# Designing a minibinder for a bacterial ParE-like toxin domain-containing protein

Target sequence: MKSETTEKFRLLFAAAPKDCQIRIRGAYRLWKKNPLHPSLRFKKVHPCLPIYSARVDLDWRAVGILEESTLIWFWVGPHQQYEALLKLLLNR

Starting binder: EEEEEEELFEELEAFFRGGSRKKASSSLIALARIARSYISKNPSRANSADVLLFISLILSLYSFYARRR

A model of the two together, with the target as the first chain:
Amino acid sequence: MKSETTEKFRLLFAAAPKDCQIRIRGAYRLWKKNPLHPSLRFKKVHPCLPIYSARVDLDWRAVGILEESTLIWFWVGPHQQYEALLKLLLNR
Amino acid sequence: EEEEEEELFEELEAFFRGGSRKKASSSLIALARIARSYISKNPSRANSADVLLFISLILSLYSFYARRR
Repeated sequence: MKSETTEKFRLLFAAAPKDCQIRIRGAYRLWKKNPLHPSLRFKKVHPCLPIYSARVDLDWRAVGILEESTLIWFWVGPHQQYEALLKLLLNR
Repeated sequence: EEEEEEELFEELEAFFRGGSRKKASSSLIALARIARSYISKNPSRANSADVLLFISLILSLYSFYARRR
């Protein structure tokens, strides 16, 4: 599975604490090697849209959308913002 | 950023009016519709940090797709 990042994802990454940045890079490398690695909890999070999440650490998540075998990572951040994002996505 | 958000909303309006914009990704159109529906249902929250973030994510995806063409 190929991967890309959006400008906003890169801005969110750059704004993250440095220890989170290290863990984000580590999770990305792991995902590229084995997206099914259990620590990533890589899963579809929308019933209709091809939107996926991956676990960076206990608190942080990353979200992407699948287009033509390429996962486009468009968000990364803390768990509370992730839950707010999911609520918007799921119209809840 | 404000100008990019206005362009996305203008495209949403054209889509909802039945405009013939066939080149947009179906996923991007669906995301834009979700944002529009949420703002319509929750107008007091249109300027909330969560909604503004969501719009900026959609705009960034739109820019990514537009650049590939």

All structures and outcomes here come from computer predictions, and none has been checked by experiment.

## Variant 1

What does S37H/L53F/F54K/F64W do to the starting binder?

Prediction: Binding is much weaker, and the model finds no reliable pose. F54K puts a charge where phenylalanine lay against target L85, L88 and L89, a likely cost. F64W may also crowd target E4 and I72, but the mutations cannot be judged separately.

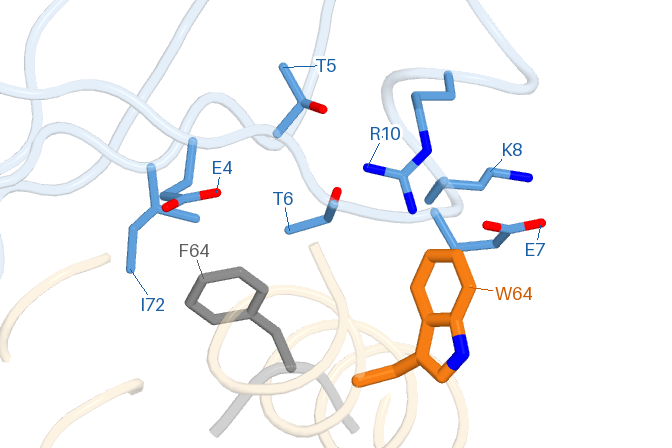
F64W overlaid on the earlier design's pose near target E4, T6 and I72, with the old side chain gray, the new one orange and target residues blue. The close-ups each come from a single predicted structure, whose polar contacts are dashed; the text follows the consensus of the predictions, so the two can differ.

## Variant 2

How does the starting binder respond to E11R/S27T/Y38H?

Prediction: The modelled interaction gets stronger, and this becomes the working design. In the third helix, T27 trades serine's hydrogen bond to target E67 for packing against target P50 and I65, plausibly through its extra methyl group. H38 still rests on target L88, now also hydrogen-bonding to its backbone and touching target N91. R11 makes no lasting contact.

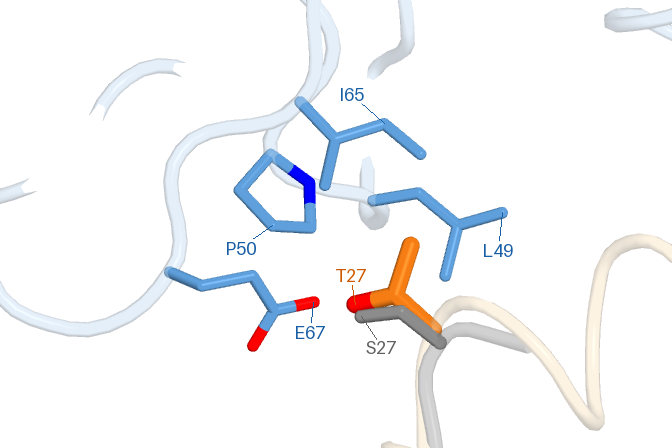
S27T beside target P50, I65 and E67.

## Variant 3

What follows from adding T27P/I34F/L53M/L57F?

Prediction: Binding is far weaker, with no dependable placement. L57 nestled against target K8, F74 and W75, where a rigid ring may not fit. Proline could also disturb the third helix.

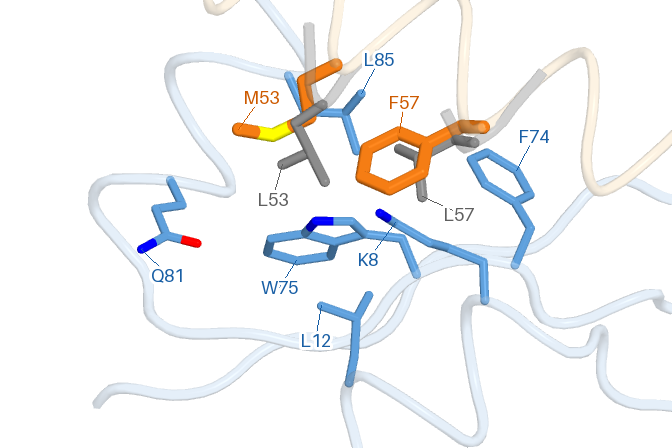
L57F and L53M near target K8, F74, W75 and Q81.

## Variant 4

How does L31I/D50N/Y65F/R68I compare with the working design?

Prediction: The modelled interaction gets much weaker, and the pose becomes uncertain. Y65F removes the hydroxyl available to hydrogen-bond with target E67, one possible cause. The other three positions had only marginal contacts.

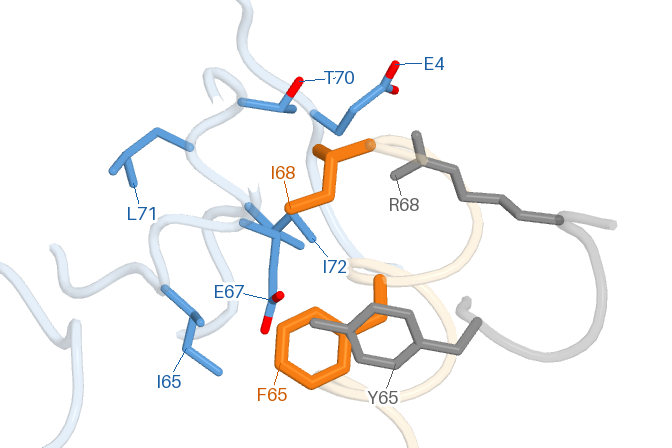
Y65F and R68I overlaid on the earlier design's pose near target E4, E67 and I72.

## Variant 5

What is the effect of E1G/F54L/L57I/S60D?

Prediction: Binding is stronger, so all four mutations carry forward. In the fifth helix, D60 keeps serine's hydrogen bond to the target K8 backbone and adds others to target T6 and the E7 backbone. A carboxylate is well suited to accepting such bonds where a helix begins, and these may outweigh L54 retaining only L88 of the three target leucines. I57 packs against target K8, F74 and L85, while G1 stays clear.

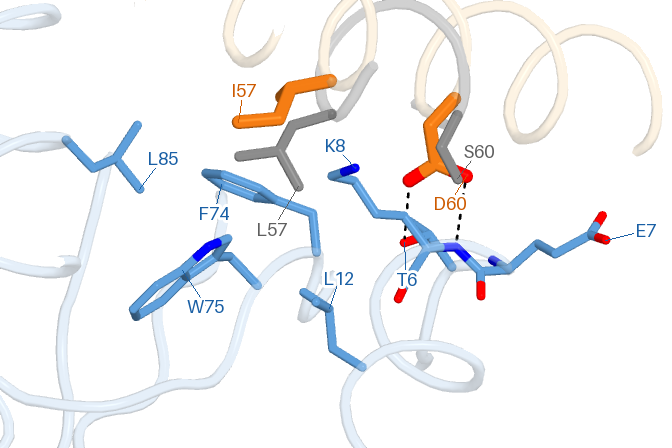
L57I and S60D among target T6, E7, K8, F74 and L85.

## Variant 6

Where does L31I/S44E/L53E/Y62K take the design?

Prediction: Binding strengthens again, giving a new working design. L53 had only grazed the target, whereas E53 forms a salt bridge with target K8 and a hydrogen bond to target W75. I31 settles against nonpolar target I51 and L89. Either could help, though L31I also appeared in the weaker variant 4. E44 and K62 form no stable contacts.

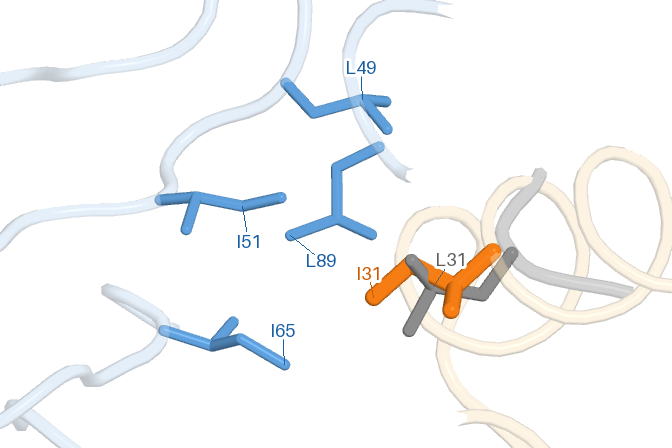
L31I near target L49, I51, I65 and L89.

## Variant 7

What happens with D50E/F64L/Y65R/R69Y?

Prediction: The modelled interaction gets far weaker. R65 forms a salt bridge with target E67 but gives up tyrosine's packing there and on target I72. L64 keeps target I72 but loses E4 and T6. The new charge pair seems a poor substitute for two aromatic rings.

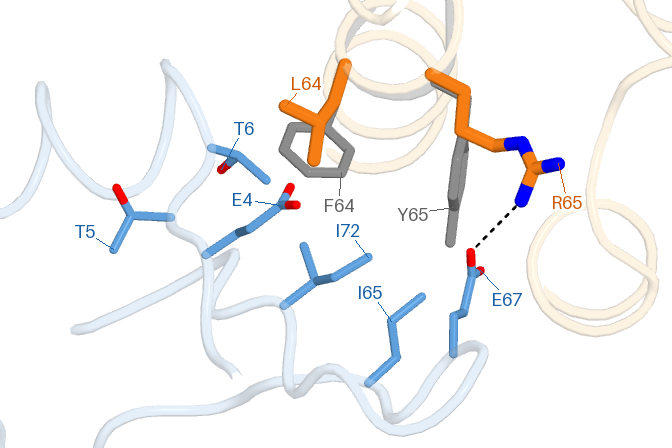
F64L and Y65R beside target E4, T6, E67 and I72.

## Variant 8

How does the working design fare with L54K/F64M/R68M?

Prediction: Binding is much weaker, and no clear pose emerges. As in variant 1, lysine replaces a hydrophobic neighbor of target L88. Losing the F64 ring and the R68 salt bridge to target E4 may add to the damage.

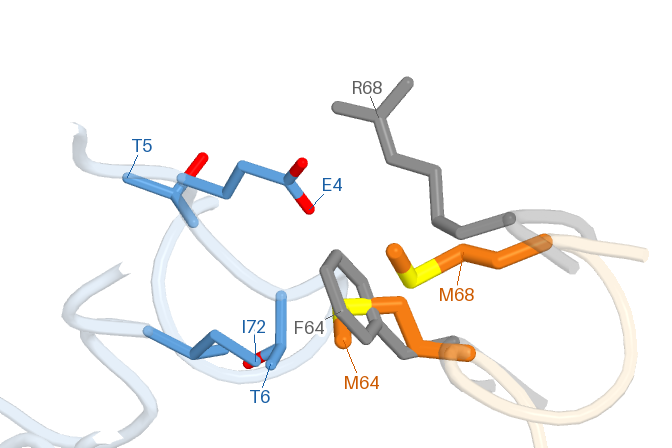
F64M and R68M near target E4, T6 and I72.

## Variant 9

What comes of V51S/D60E/R68M?

Prediction: Binding weakens sharply. E60 keeps the backbone hydrogen bonds to target E7 and K8 but loses the one to target T6, perhaps because it is too long. S51 no longer packs against target L88, and uncharged M68 cannot pair with target E4.

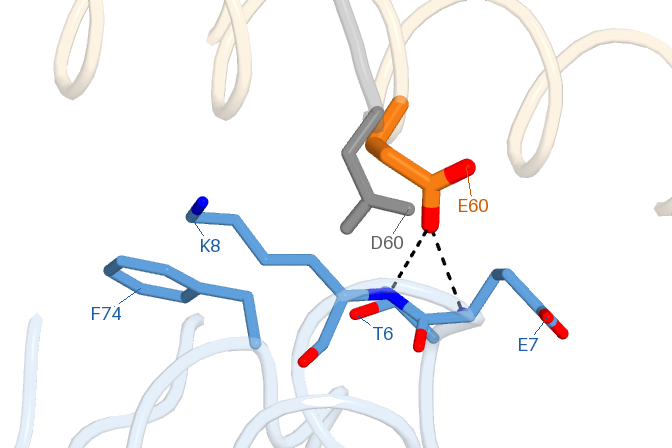
D60E beside target T6, E7 and K8.

## Variant 10

What does the model make of I31F/I34W/D50V/Y65K?

Prediction: The interaction is far weaker, with no trustworthy pose. Both isoleucines fitted against target L89, and large rings may overfill that space. Y65K also takes an aromatic surface away from target I72.

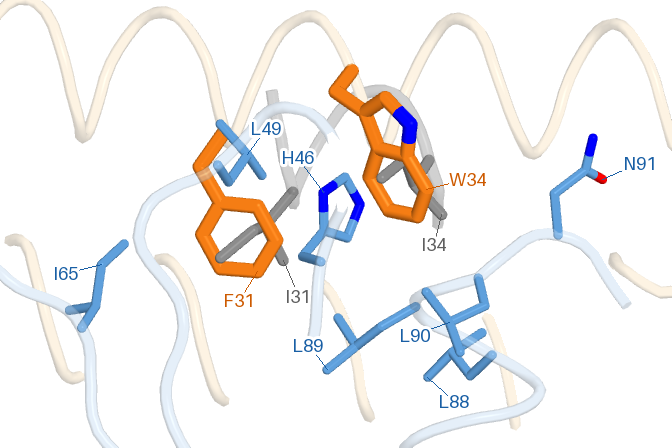
I31F and I34W near target L49, L88 and L89.

## Variant 11

How does D50N/L61A/R67I change the interaction?

Prediction: It gets much weaker. A61 no longer reaches target I65 and F74, and nearby binder I57 loses its packing on target K8, W75 and L85, suggesting a loosened hydrophobic center. I67 forfeits a salt bridge to target E7, while N50 still touches target L88.

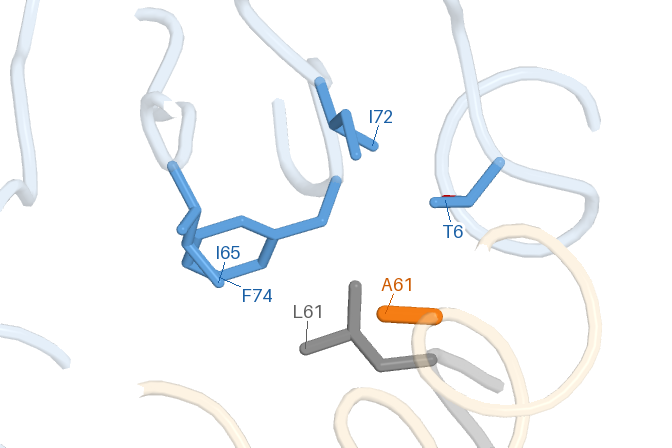
L61A near target I65, I72 and F74.

## Variant 12

What results from H38R/D60Q/F64Y/R68A?

Prediction: Binding is far weaker. Q60 loses aspartate's hydrogen bonds to target T6, E7 and K8, and A68 loses the salt bridge to target E4. R38 leaves target L88 for the backbone of target R92. That bond, and a new one from Y64 to target E4, apparently cannot compensate.

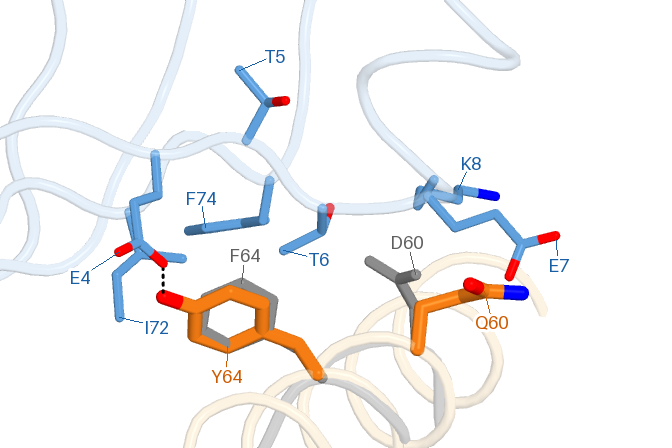
D60Q and F64Y beside target E4, T6, E7 and K8.

## Variant 13

Does G1S/E7R/R67A/R69Q alter binding?

Prediction: Binding is about the same, and the working design stays. Binder positions 1, 7 and 69 have no persistent contacts. A67 drops the salt bridge to target E7, so that pair looks dispensable and is unlikely to explain variant 11 alone.

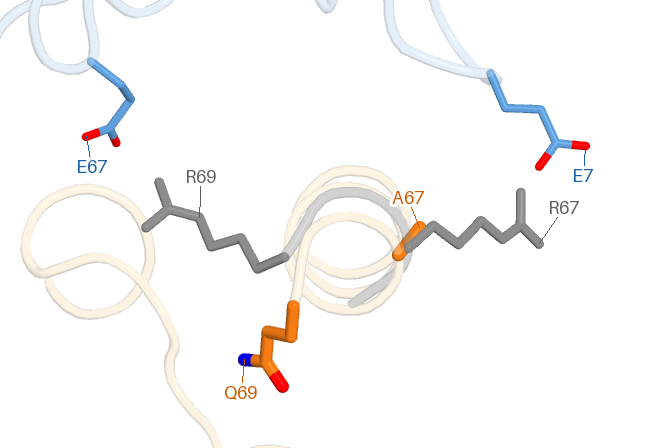
R67A and R69Q with target E7 and E67.

## Variant 14

What about S20G/S40R/I58V?

Prediction: The modelled interaction is essentially unchanged, and the mutations are not kept. None of these positions holds a contact with the target before or after, which probably explains the tolerance.

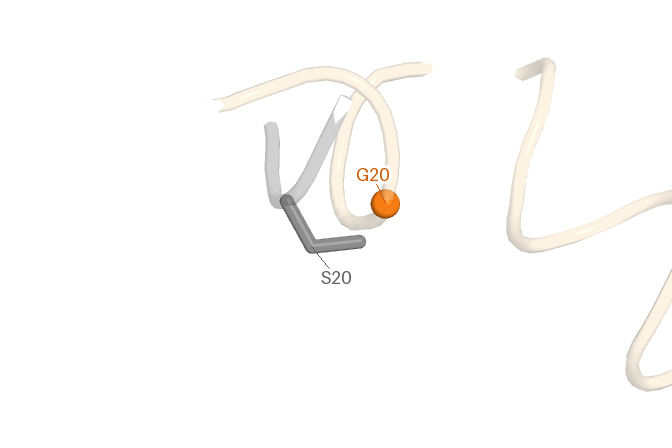
S20G, with no target residue close enough to draw.

## Variant 15

Where does T27K/H38V/D60L leave the design?

Prediction: Binding is much weaker, and the binder cannot be placed reliably. The side chains of V38 and L60 cannot hydrogen-bond to the target backbone at L88 or at E7 and K8. Lysine may also suit target P50 and I65 poorly.

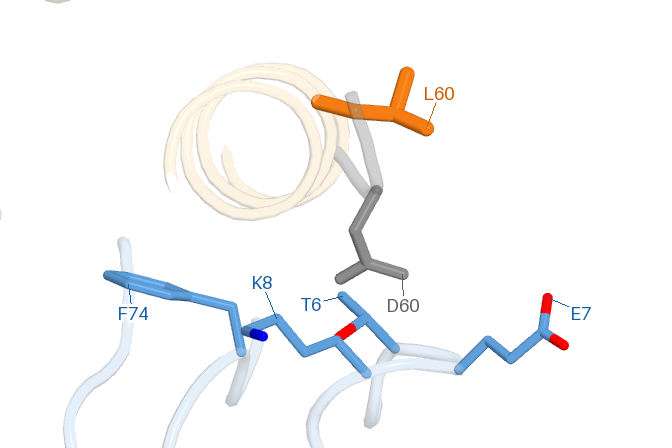
D60L overlaid on the earlier design's pose near target T6, E7 and K8.

## Variant 16

How does I34Y/E53F/L54V/F64Y perform?

Prediction: The modelled interaction gets far weaker, leaving the pose in doubt. E53F removes the charge that paired with target K8. Every aromatic tried at binder position 34 accompanies an uncertain pose, hinting at limited room beside target L89, though none is tested alone.

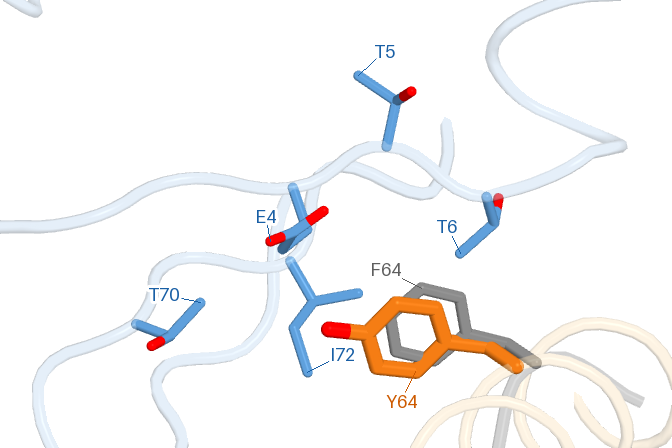
F64Y near target E4, T6 and I72.

## Variant 17

What does R45S/L54F/D60S do?

Prediction: Binding shows little change, so the working design stands. F54 regains target L85 and L89, while S60 keeps only its hydrogen bond to the target K8 backbone, and binder I34 and H38 lose contacts. These effects may cancel, so aspartate at position 60 appears not to be essential. R45 had merely brushed target L88.

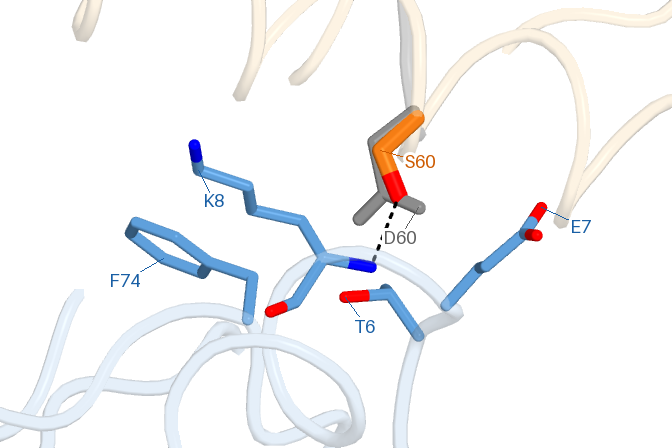
D60S beside target T6, E7 and K8.

## What this target wants

The best design is variant 6, which also carries the mutations of variants 2 and 5. Its modelled interface is confident, and its predicted binding is far stronger than that of the starting binder.

Final binder: GEEEEEELFERLEAFFRGGSRKKASSTLIAIARIARSHISKNPERANSADVLELISIILDLKSFYARRR

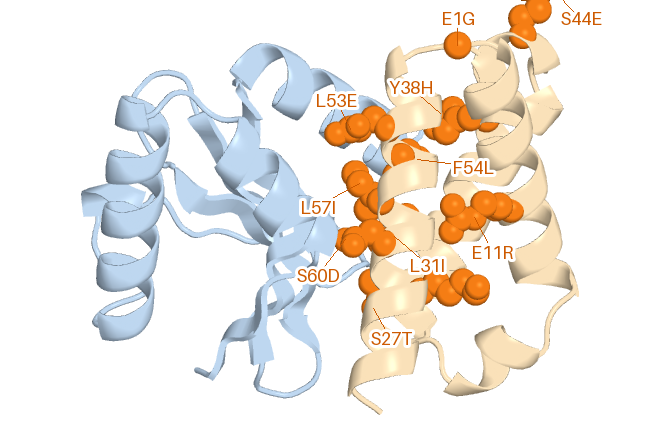
The final complex, with the target pale blue, the binder pale orange and side chains that differ from the start as orange spheres.

Because mutations always come in groups, preferences at single positions are inferences. The predictions favor a hydrophobic center, with binder I31, I34, V51 and leucine or phenylalanine at 54 against target L88 and L89. Next to it, aliphatic I57 and L61 cover target F74, aromatic F64 and Y65 cover target I72, and small T27 meets target P50 and I65.

Around this center they favor well-matched polar groups. Binder E53 pairs with target K8, a short aspartate or serine at 60 bonds to the target K8 backbone, and H38 bonds to the target L88 backbone. Binder Y65 also hydrogen-bonds to target E67, and R68 pairs with target E4. The charge at binder position 67 seems optional.

The predictions argue against aromatic rings at binder positions 31, 34, 53 and 57, lysine at 54, longer side chains at 60, alanine at 61, and replacing F64 or Y65.